The target is L-ectoine synthase from bacteria.

Target sequence: MIVRYAEQEVNGPNYSTFETGTSLRLLTRVDGVGFSFHDTHLLANSTLNLWYKNHIEANYIIEGEGELENLETGEVFPVRPGFMYTLDKNDRHQMRTTTAMRIICVFTPALVGSEKHDQDGSYPLL

Starting nanobody, numbered sequentially along the chain: QVQLVESGGGLVQAGGSLRLSCAASGSISSFKFIGWYRQAPGKQRELVAAIPSGVYTAYADSVKGRFTLSRDNAKNTVYLQMNSLKPEDTAVYYCNVSSRRNYWGQGTQVTVSS

All structures and outcomes are computed rather than measured, and each change in binding reflects how a structure prediction model rates that variant's interface.

The first trial puts glutamate in place of Arg101 in the binder's CDR3. The starting design serves as the reference, and because it has no reliable placement on the target, no contacts can be assigned to the arginine. Computed binding is essentially unchanged. The variant is no better placed, so reversing this charge is not enough to define an interface.

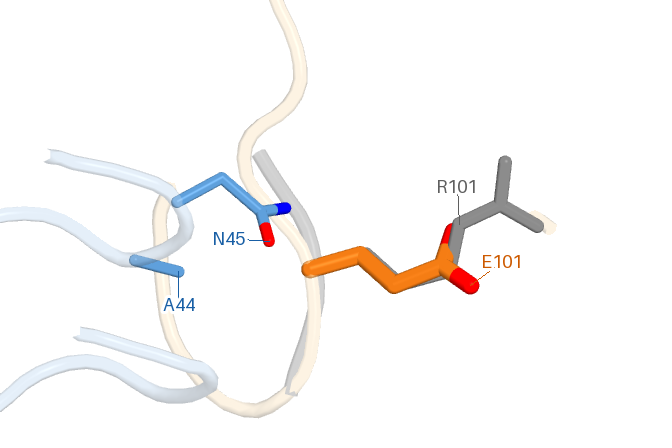
Glutamate in place of binder Arg101 with target Ala44 and Asn45, showing the old side chain in gray, the new one in orange and target residues in blue. These views use one predicted model apiece and draw its polar contacts as dashes; the text counts only contacts that most of the models share.

The next trial has methionine in place of Tyr59, a CDR2 residue with no established partner. The predicted effect is neutral. Trading an aromatic ring for a flexible, nonpolar chain leaves the binding mode unresolved.

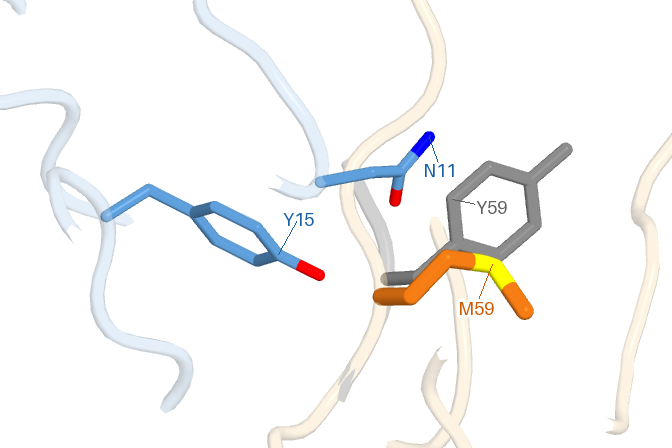
Methionine in place of binder Tyr59, with target Asn11 and Tyr15.

Tyrosine in place of Asn102 enlarges a CDR3 side chain whose contacts are likewise unknown. This replacement is computed to be unfavorable. The ring may be harder to accommodate than the small amide, although neither model is reliable enough to show it.

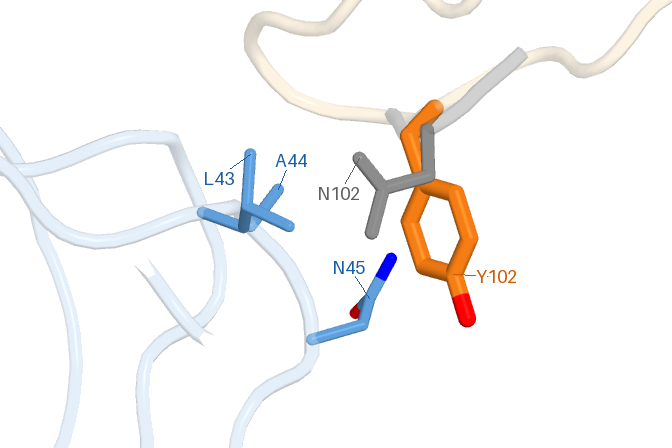
Tyrosine in place of binder Asn102, with target Leu43, Ala44 and Asn45.

In CDR1, tyrosine in place of Phe33 adds a hydroxyl to a ring that has no defined contacts in the reference. Computed binding goes down. The variant's position is also uncertain, but one possibility is that the polar group lands where it finds no hydrogen-bonding partner.

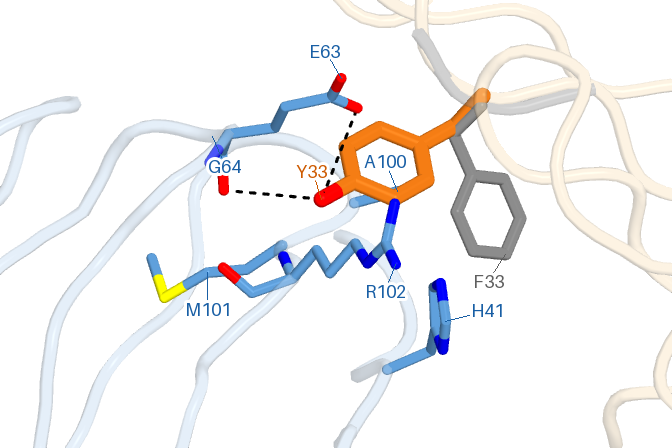
Tyrosine in place of binder Phe33, with the old binder superimposed on the new pose and target His41, Glu63, Gly64, Ala100, Met101 and Arg102 drawn.

Glutamine in place of Arg101, again with no known contacts to lose, removes the CDR3 charge instead of reversing it. Computed binding stays level and no dependable pose emerges. In this background, positive, negative and neutral side chains fare alike here.

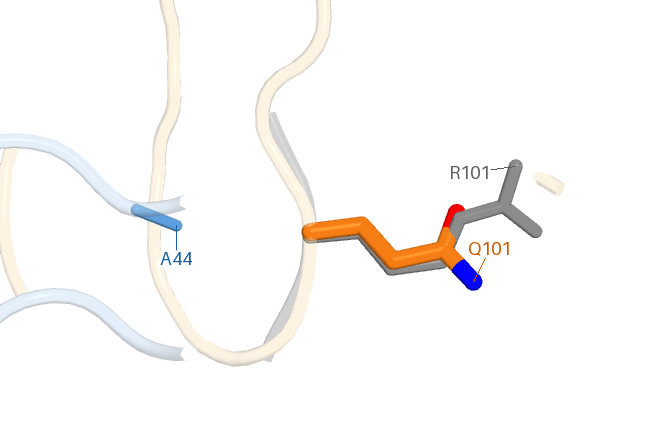
Glutamine in place of binder Arg101, with target Ala44.

Glycine in place of Ser98 strips the side chain from another CDR3 residue whose partners are undetermined. The predicted effect is negative. The complex remains ill defined, so the loss of a hydroxyl and the added backbone flexibility are only candidate explanations.

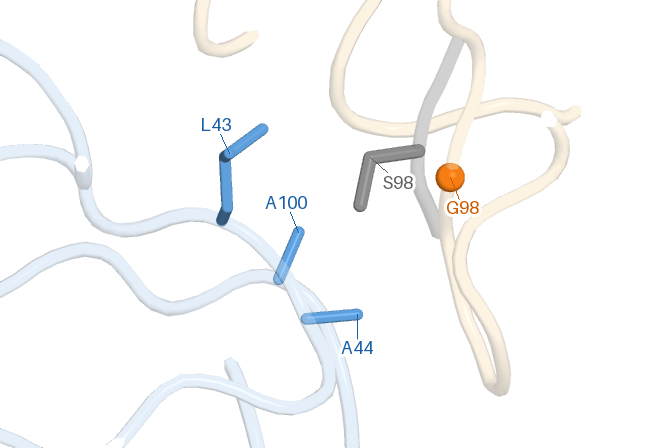
Glycine in place of binder Ser98, with target Leu43, Ala44 and Ala100.

The neighboring position, also without assigned contacts, receives isoleucine in place of Ser99. Computed binding goes down. Branching close to the backbone could restrict the shape of CDR3, but there is no trustworthy pose against which to check this.

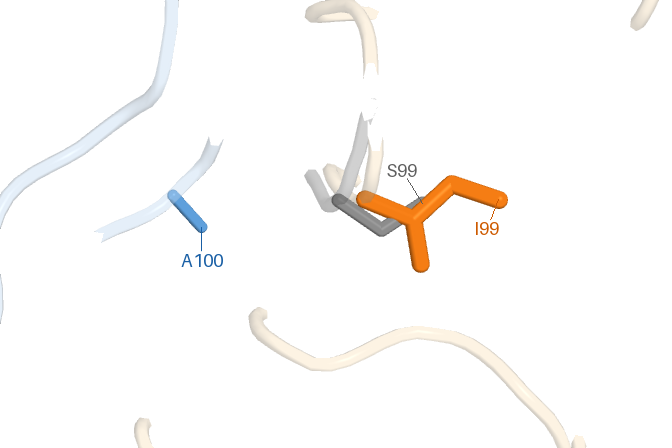
Isoleucine in place of binder Ser99, with target Ala100.

Glutamate in place of Arg100 reverses a CDR3 charge for which the reference offers no contacts. The replacement is computed to be favorable, and this variant becomes the reference. The nanobody now adopts a defined position, with Glu100 lightly touching the target's loop residues Ala44, Thr98 and Thr99. No salt bridge accounts for the gain. A shorter, acidic side chain may simply let CDR3 settle against these loops more readily than arginine does.

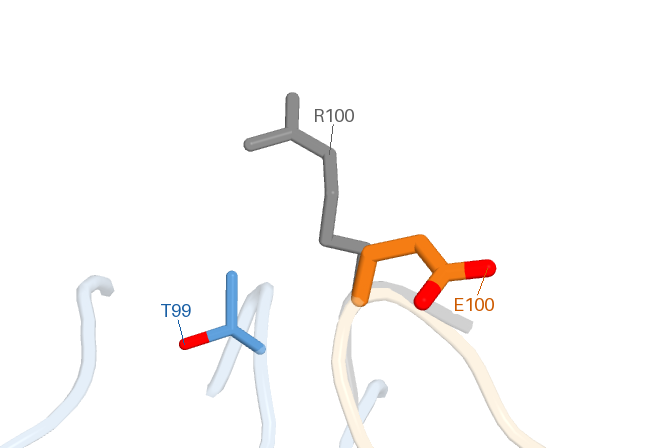
Glutamate in place of binder Arg100, with target Thr99.

The following trial puts aspartate in place of Tyr59, which in the new reference grazes the target's Asn11, Tyr15 and Thr17. Computed binding holds steady. Aspartate makes the same faint contacts, suggesting that the tyrosine ring contributes little.

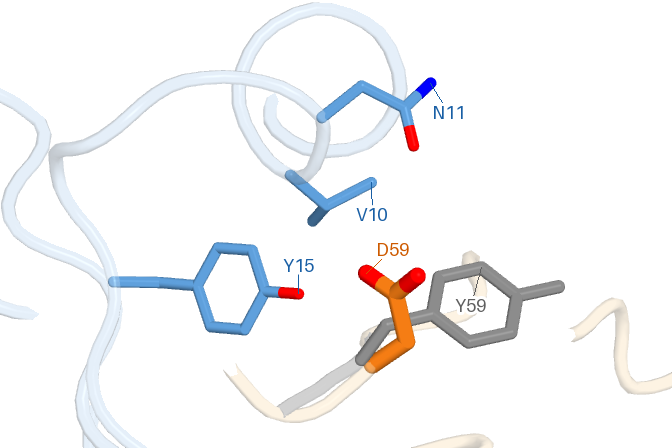
Aspartate in place of binder Tyr59, with target Val10, Asn11 and Tyr15.

Tyrosine in place of Ser99 alters a CDR3 residue whose backbone is hydrogen bonded to the backbone of target Ala100. The predicted effect is neutral. The bond persists, as is plausible for an interaction that needs no side-chain atoms. Bulk alone therefore seems an unlikely cause of the earlier loss with isoleucine, though that trial used a different reference.

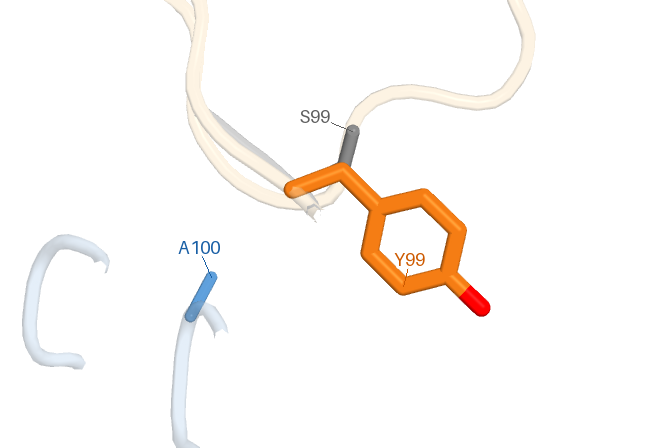
Tyrosine in place of binder Ser99, with target Ala100.

Methionine in place of Tyr59 is tried again, now alongside Glu100 and with the tyrosine at the fringe of target Asn11, Tyr15 and Thr17. Computed binding goes up, and Met59 is carried into the reference. The methionine only brushes Thr17, so its contacts do not explain the improvement. A flexible, uncharged chain may fit beside this target strand better than tyrosine or aspartate, an advantage that perhaps appears only once the nanobody has a settled position.

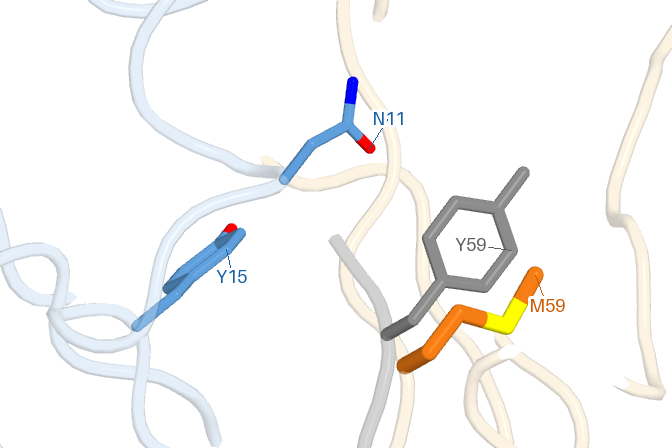
Methionine in place of binder Tyr59, with target Asn11 and Tyr15.

Glutamate in place of Arg101 is also repeated, with the arginine now in slight contact with target Ala44. This time the predicted effect is negative. Glu101 skims Ala44 and Asn45, and binder Asn102 gains packing against target Leu43, yet the added contact brings no net benefit. A second negative charge directly beside Glu100 may disturb the loop, which would fit the indifference to this replacement when position 100 held arginine.

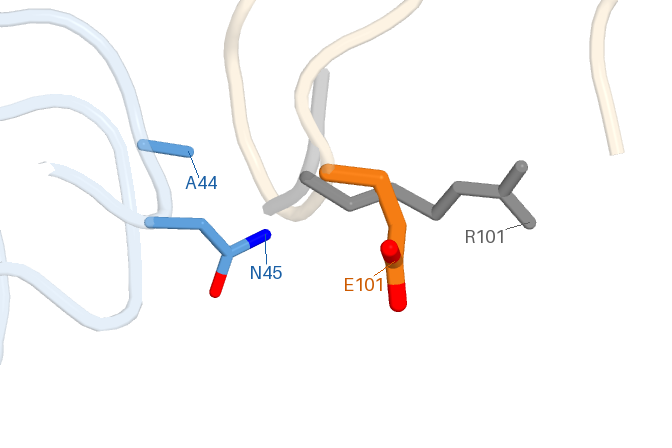
Glutamate in place of binder Arg101, with target Ala44 and Asn45.

In CDR2, valine in place of Ser53 changes a residue that both hydrogen bonds to and rests against His41, on a target strand. The replacement is computed to be unfavorable. Valine keeps the packing but has no hydroxyl, and the lost hydrogen bond is the likely cost.

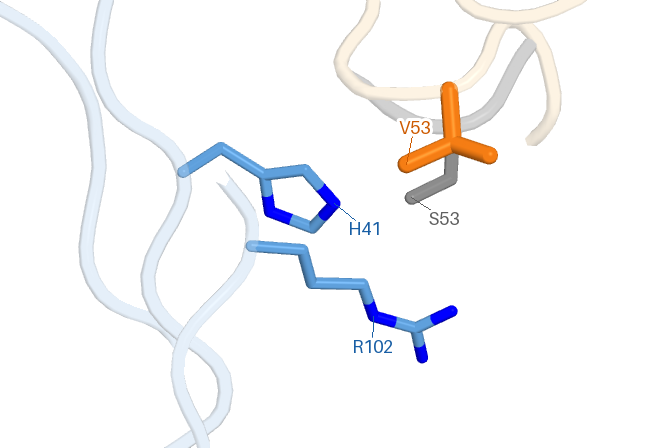
Valine in place of binder Ser53, with target His41 and Arg102.

Methionine in place of Ser53 brings a longer side chain to the same bonded contact with target His41. Computed binding goes down. Methionine lies against His41 and reaches target Glu63, but it too lacks the hydrogen bond. Together, the two trials suggest that nonpolar contact cannot substitute for the serine's polar interaction.

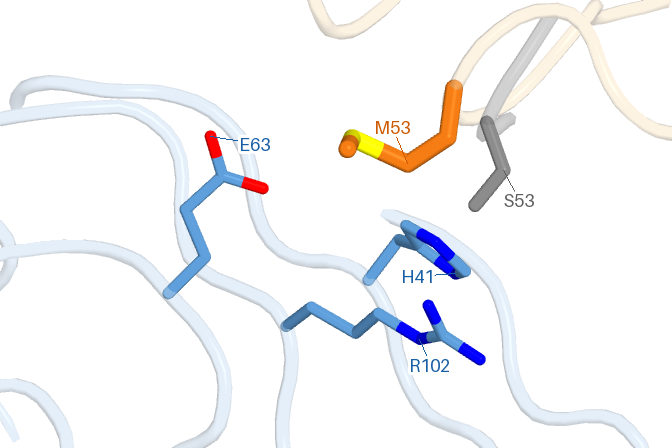
Methionine in place of binder Ser53, with target His41, Glu63 and Arg102.

Glycine in place of Glu100 removes the side chain that lightly touches target Ala44, Thr98 and Thr99. The predicted effect is strongly negative, and the nanobody loses its defined position. Removing arginine was evidently not the whole basis of the earlier gain. Glutamate may help through its charge or by supporting a loop shape that glycine is too flexible to hold, since its direct contacts seem too slight to explain so large a loss.

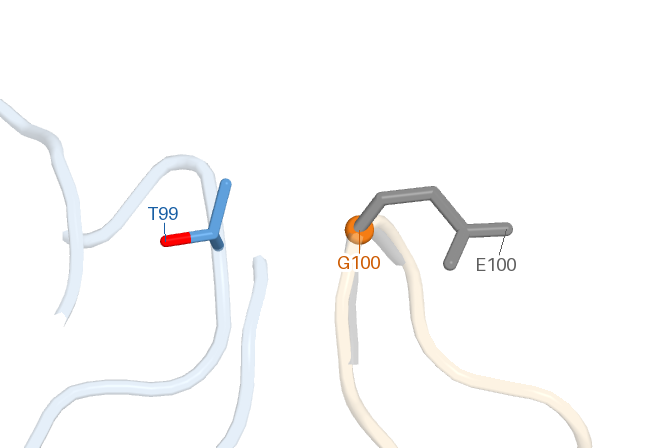
Glycine in place of binder Glu100, with target Thr99.

Isoleucine in place of Ser98 changes a CDR3 residue that sits against target Leu43 and hydrogen bonds to the backbone of target Ala44. Computed binding goes down sharply, and no reliable pose remains. Isoleucine cannot supply a side-chain hydrogen bond and may crowd the target loop. Since glycine was also unfavorable, the position probably needs both small size and a hydroxyl.

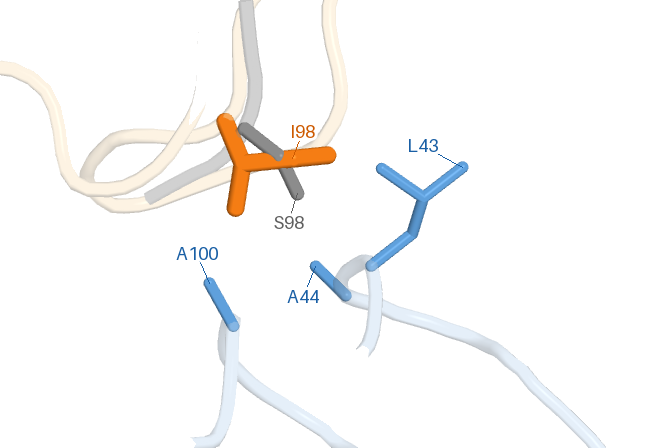
Isoleucine in place of binder Ser98, with the variant superimposed on the earlier design's pose and target Leu43, Ala44 and Ala100 drawn.

Leucine in place of Val55 lengthens a CDR2 side chain that makes no consistent contact with the target. The replacement is computed to be strongly favorable and is kept. Leu55 just reaches Ala6 and Glu7 in a target helix, along with Asp39, His41 and Arg102 on the strands. The extra length may let it fill space between these elements, although such light contacts only partly explain the size of the gain.

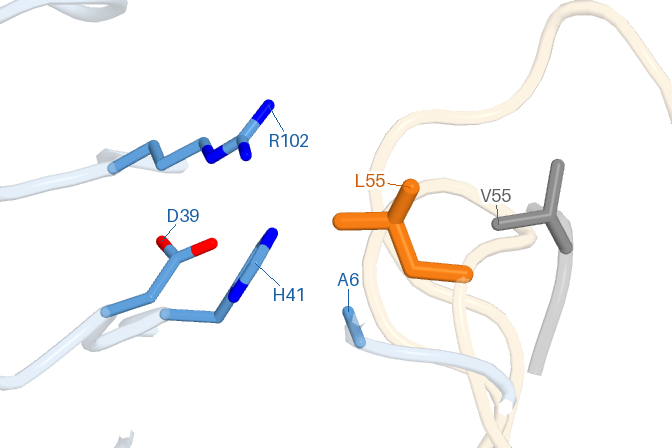
Leucine in place of binder Val55, with target Ala6, Asp39, His41 and Arg102.

This variant, carrying Leu55, Met59 and Glu100, is the best design overall. Its computed binding is far above that of the starting nanobody, and its interface is predicted with confidence.

Final sequence: QVQLVESGGGLVQAGGSLRLSCAASGSISSFKFIGWYRQAPGKQRELVAAIPSGLYTAMADSVKGRFTLSRDNAKNTVYLQMNSLKPEDTAVYYCNVSSERNYWGQGTQVTVSS

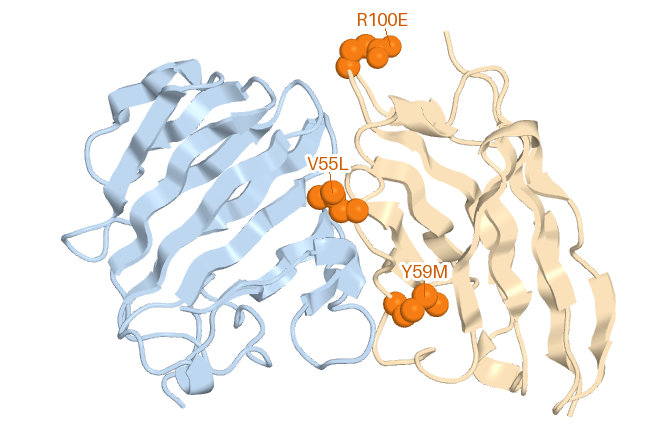
The whole final complex, with the target in pale blue, the binder in pale orange and the side chains that differ from the start as orange spheres.

The predictions favor a binder that combines nonpolar packing on the target's strands with small polar side chains at His41 and the Leu43–Ala44 loop. In CDR1, Phe33 covers target Gly21, Thr22, His41 and Leu43, while Lys32 forms a salt bridge with target Glu63 and rests on Ala100. In CDR2, Pro52 lies against target Thr22 and His41, Ser53 hydrogen bonds to His41, and Tyr56 packs against Ala6, Val10, Tyr15 and Leu24. Target Tyr15 also meets binder Ala58 and Lys64 and hydrogen bonds to the backbone of Met59. From the framework, Tyr37 bonds to the backbone of target Glu19 and touches Leu43, and Leu47 rests on target Thr17. In CDR3, Ser98 and Asn102 hydrogen bond to the backbone of target Ala44, and Ser99 pairs backbone to backbone with target Ala100. Many of these binder residues were never varied, so their roles rest on the modelled structure alone.

Among the binder positions tested, the predictions favor serine at 53 and 98, leucine at 55, methionine at 59 and glutamate at 100. The last three make few direct contacts and may act mainly by helping the loops sit well. The predictions argue against nonpolar side chains at 53, glycine or isoleucine at 98, arginine or glycine at 100, and a second glutamate at 101. Tyrosine at 33 or 102 and isoleucine at 99 are also disfavored, though they were tested only before the nanobody had a defined pose.